# Designing a minibinder against a phytase-like domain-containing protein

The target is a phytase-like domain-containing protein from Pseudomonadota.

Target sequence: MGRHNPLLPLESADHAIGDFNLIGGTRGLIIERDSRQGDPREAWADNPAEFKRIYLIDLDRTDEQGVLEKIAYIDLMNIQDPDGIAPRGTVNGIFNFPFVTIENVDRVDESTIVVANDNNYPFSIGRQQGRADDNELILLDVEDFLNAQ

Starting binder sequence: MAIYIIRFGEDGELDEIYFGTRSGKIGIYIYIDVNLSIKEQIEIAKKVKKGLKEFRKLVDEEEKNGELDEEELEKLIEKFVKKLKEELKK

Predicted complex (target, then binder):
Amino acid sequence: MGRHNPLLPLESADHAIGDFNLIGGTRGLIIERDSRQGDPREAWADNPAEFKRIYLIDLDRTDEQGVLEKIAYIDLMNIQDPDGIAPRGTVNGIFNFPFVTIENVDRVDESTIVVANDNNYPFSIGRQQGRADDNELILLDVEDFLNAQ
Amino acid sequence: MAIYIIRFGEDGELDEIYFGTRSGKIGIYIYIDVNLSIKEQIEIAKKVKKGLKEFRKLVDEEEKNGELDEEELEKLIEKFVKKLKEELKK
Repeated sequence: MGRHNPLLPLESADHAIGDFNLIGGTRGLIIERDSRQGDPREAWADNPAEFKRIYLIDLDRTDEQGVLEKIAYIDLMNIQDPDGIAPRGTVNGIFNFPFVTIENVDRVDESTIVVANDNNYPFSIGRQQGRADDNELILLDVEDFLNAQ
Repeated sequence: MAIYIIRFGEDGELDEIYFGTRSGKIGIYIYIDVNLSIKEQIEIAKKVKKGLKEFRKLVDEEEKNGELDEEELEKLIEKFVKKLKEELKK
């Protein structure tokens, strides 16, 4: 039942939509994330983050019930950082974004998006054991994703 | 290649910028200790992307003129990071 807006199918009933922005014409970016925090690669996180994704969608690409097609996605739990540029969050060349609330995604230019969390200071602990989260802002070079058909 | 900007809050200190390169490309990792609206985040991202495009041209030119060694690249990165921090301190 798509009365006013198309529907995004969540991969689990426990997930939430963190942000949605149109990035040109009918194409848009949507965050789907679980409500967990903490790096699953770390022993201290007893209920760690498992699902943090950005989808590319097109408002004109729905099924007969108005359900949006997920054209492509970026897995924020599996971002390549082979050179270890990030001071924290990279293990074996994989950087992750294990925050309970990932609040912002938008297009910066033809090849780049910005992604940021809301740290819920001082309550959320997603990055480092015993330390309240910082606000992190990352730029991702994702031209192929943005142009996916 | 990926460009990364990572922010850390809480102590009110100057922003930290982590910067690297990957096979002749530049990844940037910026730590900024503030809460920002999405509009402010986009403005920061634009400043970073503009600076990156200029820095990349400089690195490409230096490589054409000869092999850019590790020490020379580190000096260019330090200059770039300092300039970017000044742009971001508004």

Every structure and every effect on binding described here is a computer prediction, not a measurement.

1. The first round substitutes I3A and I5W in the binder's first strand, and predicted affinity is about unchanged. I5 rests against target I138, whereas the larger W5 also reaches A86, P87 and F95 and hydrogen-bonds to E136. Binder position 3 trades glancing contacts for a backbone hydrogen bond with target L139. Added contacts need not mean a better design, and the starting sequence remains the baseline.

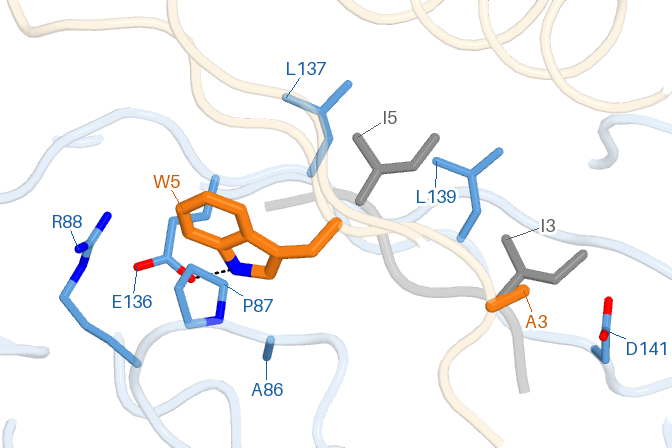
I5W and I3A near target A86, P87, E136 and L139, with old side chains in gray, new ones in orange and target residues in blue. Each close-up shows one of several predicted models, with close polar atoms joined by dashes; the text follows the consensus of the predictions, so the two can differ.

2. With Y29W in the third strand and I30Q in the following loop, the modelled interaction gets weaker. Neither original residue keeps a steady hold on the target, yet the variant cannot be placed reliably. The cause may lie in the binder's own fold.

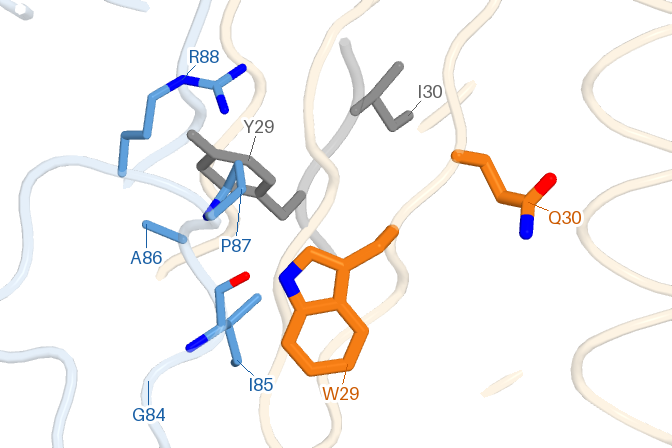
Y29W and I30Q, overlaid on the earlier pose, with target residues G84 to R88.

3. The loop substitution L36I leaves predicted affinity about level. Neither side chain makes lasting contact with the target, so this conservative swap probably matters little to the interface. It is not kept.

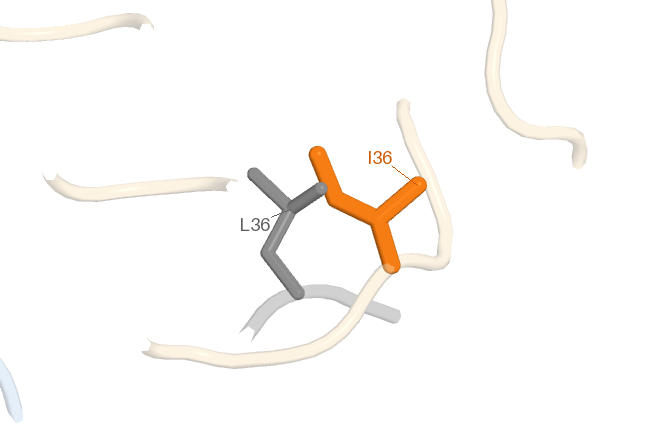
L36I, with the old binder overlaid on the new pose and no target residue near enough to draw.

4. A45H, in the first helix, gives lower predicted affinity. A45 just grazes target V114 and L139, and the histidine variant has no dependable pose. A bulky, polar ring may fit poorly against this hydrophobic patch.

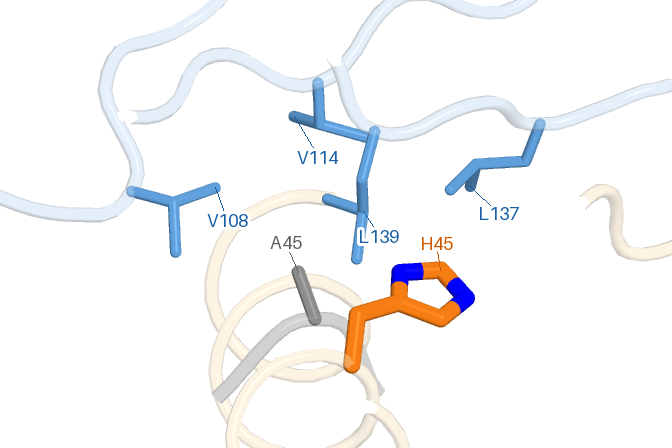
A45H beside target V108, V114, L137 and L139.

5. Next come I6V and F8G in the first strand, and the modelled interaction weakens. In the baseline, these residues form backbone hydrogen bonds with target L137 and N135, pairing strand to strand. The variant's placement is uncertain. Flexible glycine could loosen that pairing, but the two substitutions cannot be separated here.

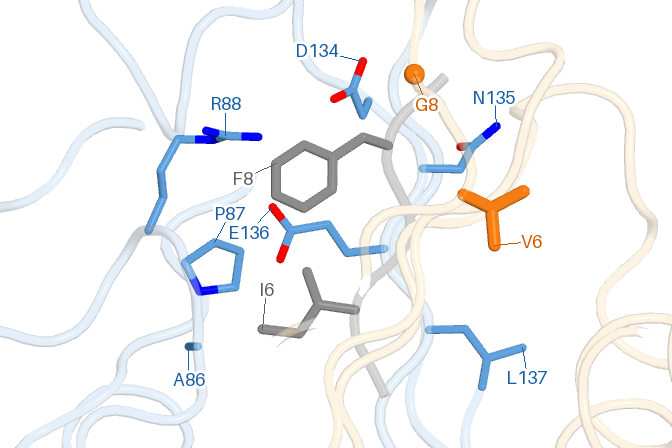
I6V and F8G, overlaid on the earlier pose, near target N135, E136 and L137.

6. Combining F8L with A45H lowers predicted affinity. No trustworthy pose shows what becomes of F8's backbone bond to target N135. Because A45H is unfavorable alone, this round says little about leucine.

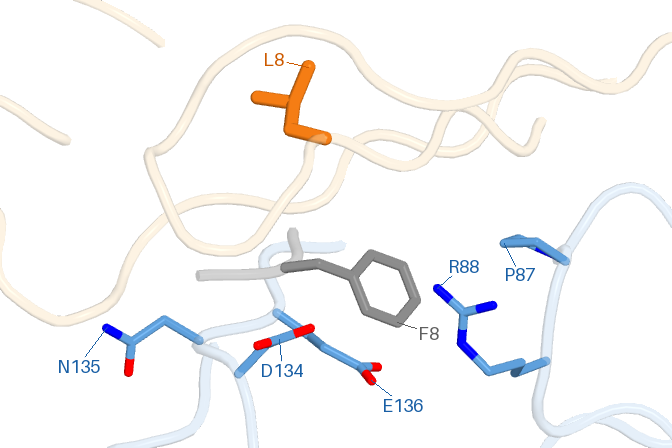
F8L, overlaid on the earlier pose, near target D134, N135 and E136.

7. With A2E in the first strand and Q replacing E in the loop after it (E10Q), the modelled interaction gets stronger. E10 lies against target Y121, close to the likewise negative D134. Neutral Q10 keeps the Y121 contact and adds hydrogen bonds to target N119 and the backbone of A132. Binder E2 gains a backbone hydrogen bond with target D141, despite their shared charge. Relief of repulsion at position 10 is a plausible reason, though either substitution could contribute. Both enter the baseline.

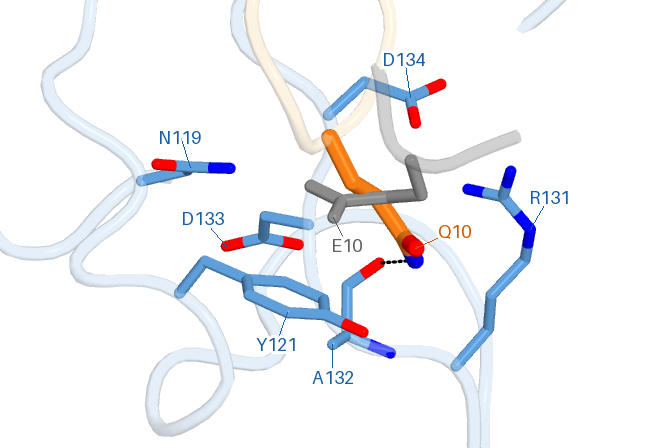
E10Q among target N119, Y121, A132 and D134.

8. E2K, I3L and F8Y together make predicted affinity lower. K2 keeps the backbone bond to target D141 without the like charge, and Y8 retains the contacts of F8. L3 still meets target D81, I85 and F95 but exchanges L140 for I138. Elsewhere, binder E16 loses its salt bridge to target R88, and binder I5 and I6 lose some packing. The strand may sit differently, but no single substitution can be blamed.

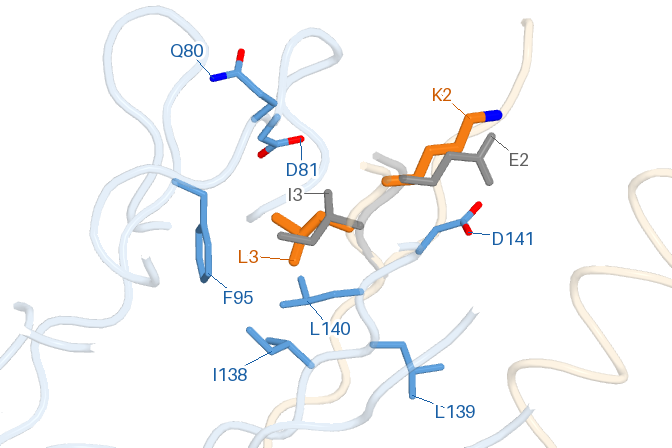
I3L and E2K near target D81, F95, I138, L140 and D141.

9. F8M alone weakens the modelled interaction. The backbone bond to target N135 survives, but the side chain now leans on N135 instead of L137. The phenyl ring seems a better partner for that leucine than flexible methionine is.

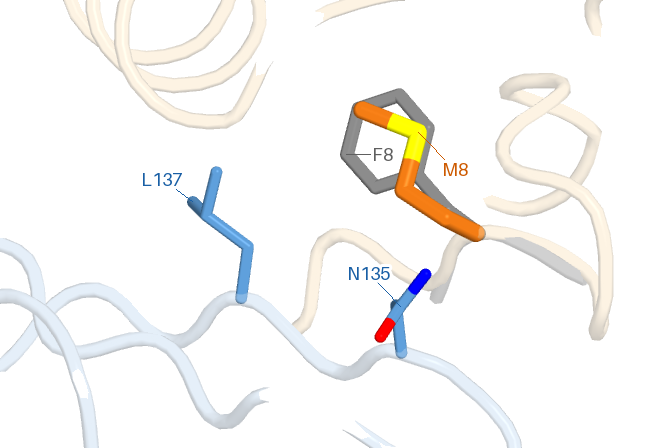
F8M beside target N135 and L137.

10. When F8L is paired with the loop substitution G12F, predicted affinity is much lower. In the baseline, F8 covers target L137 and G12 only brushes N135, while the variant finds no convincing pose. Losing the ring at position 8, crowding the loop, or both could be responsible.

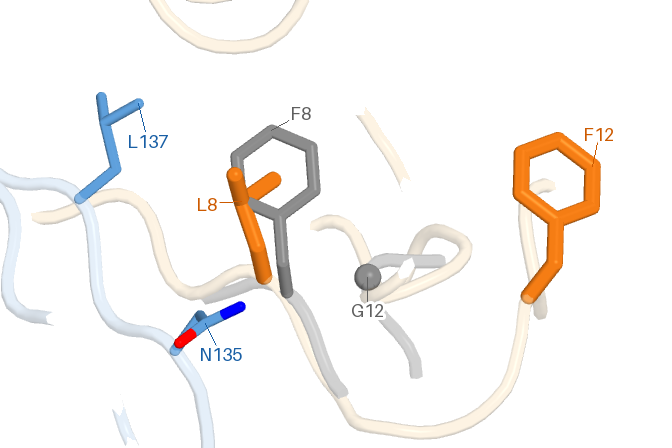
F8L and G12F with target N135 and L137.

11. Q10L and the helix substitution I38L produce no appreciable change in predicted affinity, so the baseline stands. L10 still contacts target Y121 but gives up glutamine's hydrogen bonds. Binder position 38 shifts from target N104 to D118, and binder I42 gains packing on target V114 and L137. Gains may offset losses, or position 10 may mainly need to be uncharged.

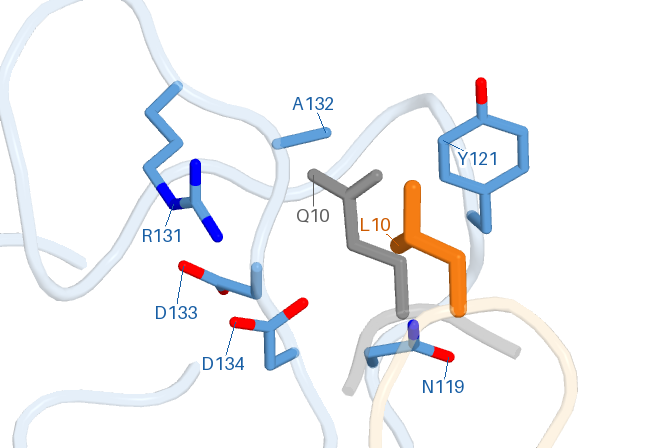
Q10L among target N119, Y121, A132 and D134.

12. R7Y, in the first strand, raises predicted affinity and is carried forward. R7 forms a salt bridge with target D134 but also sits near the target's positive R88 and R131. Y7 instead lies against target P87, R88 and E136. Removing repulsion and adding aromatic packing apparently outweigh the lost salt bridge.

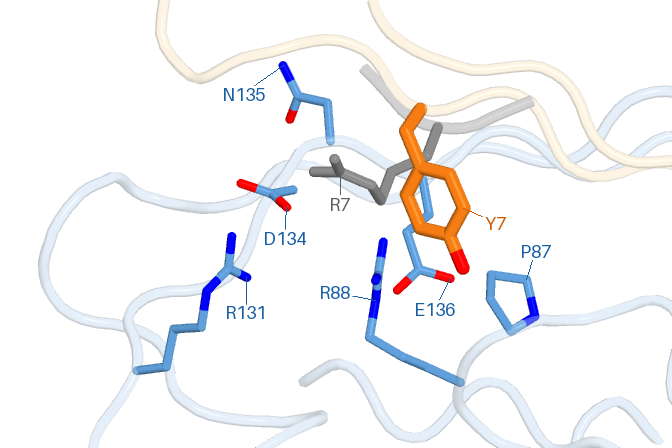
R7Y near target P87, R88, R131, D134 and E136.

13. After I3V, the modelled interaction is weaker. I3 reaches target D81, I85, F95 and L140, whereas valine, one carbon smaller, retains only L140. This largely hydrophobic pocket appears to need the longer reach.

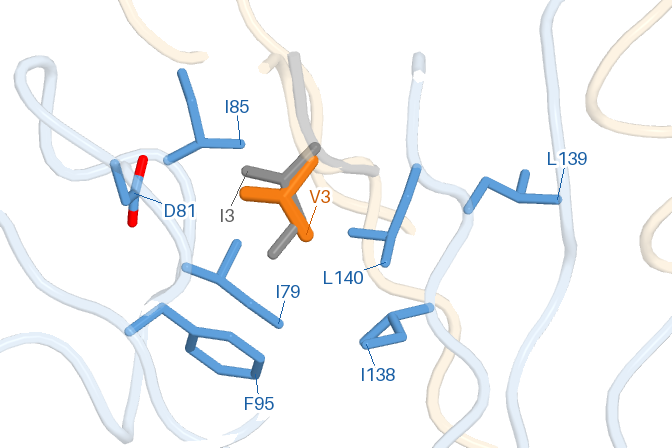
I3V among target D81, I85, F95 and L140.

14. G9L, just past the first strand, makes predicted affinity far lower. G9 scarcely meets target N135, and the variant cannot be positioned with confidence, so contacts do not explain the drop. The loop may need a backbone shape that leucine adopts poorly.

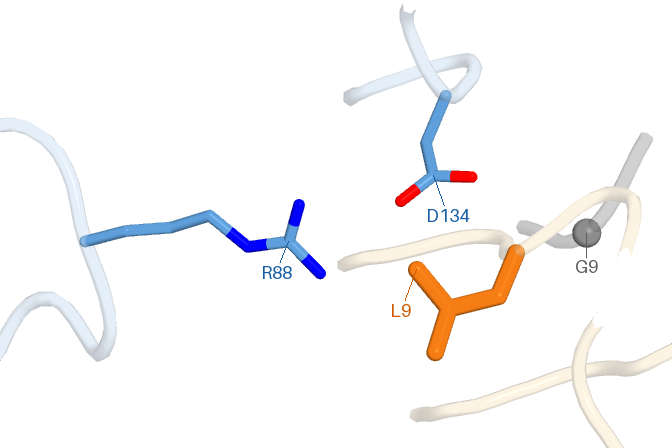
G9L near target R88 and D134.

15. The third-strand substitution K25R strengthens the modelled interaction and joins the baseline. Arginine keeps lysine's hydrogen bond to the backbone of target G84 and its contact with I85, and also reaches P87. Its broad, flat tip probably covers this target loop better. Elsewhere, binder G9 gains a backbone hydrogen bond with target N135.

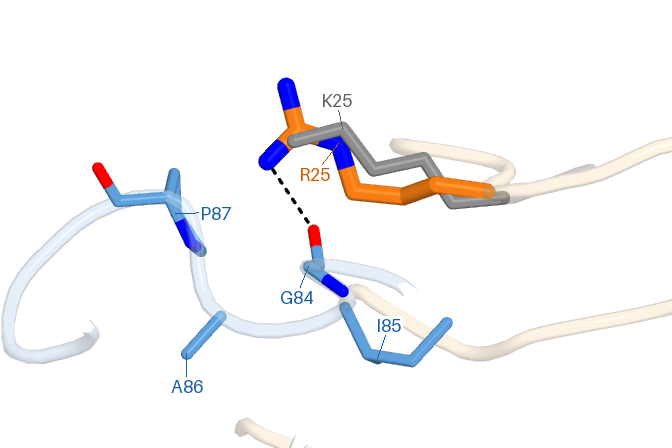
K25R beside target G84, I85, A86 and P87.

16. With G9N, G20P and I38L, predicted affinity is higher, and all three are kept. In the second strand, P20 settles against target I85, which glycine only skims. L38 keeps target D118 and exchanges N104 and A116 for E103. N9 loses glycine's hydrogen bonding to target N135, while binder Q41 gains a hydrogen bond there and binder R25 gains one to the backbone of target I85. Proline's packing may help, and asparagine may tolerate a glycine-like turn better than leucine does, but no substitution is isolated.

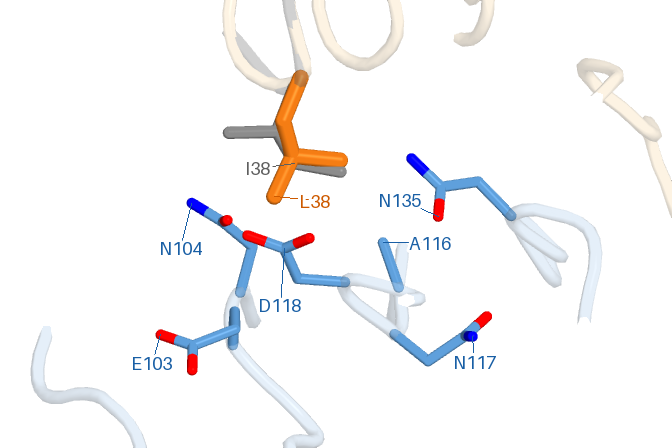
I38L near target E103, N104, A116 and D118.

The best design overall carries A2E, R7Y, G9N, E10Q, G20P, K25R and I38L. Its predicted affinity is far higher than that of the start, and its interface is modelled with confidence.

Final binder sequence: MEIYIIYFNQDGELDEIYFPTRSGRIGIYIYIDVNLSLKEQIEIAKKVKKGLKEFRKLVDEEEKNGELDEEELEKLIEKFVKKLKEELKK

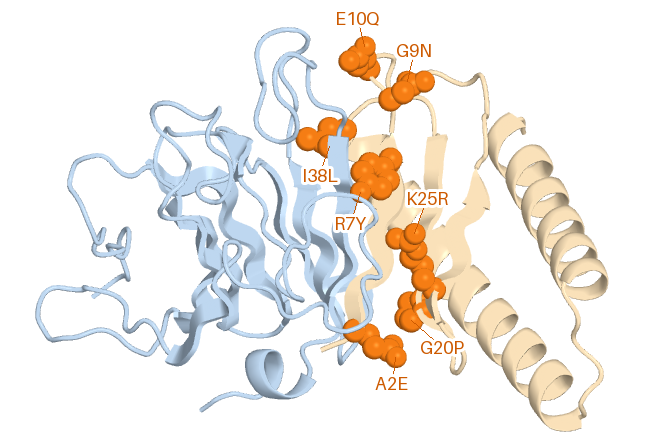
The whole final complex, with the target in pale blue, the binder in pale orange and side chains that differ from the start as orange spheres.

The predictions favor a binder whose first strand pairs with the target, using the backbone at positions 2, 4, 6 and 8 to meet target D141, L139, L137 and N135. Hydrophobic side chains support that pairing: isoleucines at 3 and 5 lie against target F95 and I138, and phenylalanine at 8 covers L137. Position 10, near target Y121 and D134, appears to suit an uncharged residue.

Around the target loop from G84 to R88, the favored binder offers a neutral aromatic at 7 and arginine at 25, accompanied by packing from Y18 and P20 and a salt bridge from E16. On the binder's helix, I42 and a small A45 face the hydrophobic patch around target L137, while K46 and K49 pair with target D106 and D141.

The predictions argue against valine at binder position 3, arginine at 7, replacing phenylalanine at 8, leucine at 9 and histidine at 45. They also suggest caution at 12, 29 and 30, where paired substitutions lower predicted affinity even though the original residues hardly meet the target.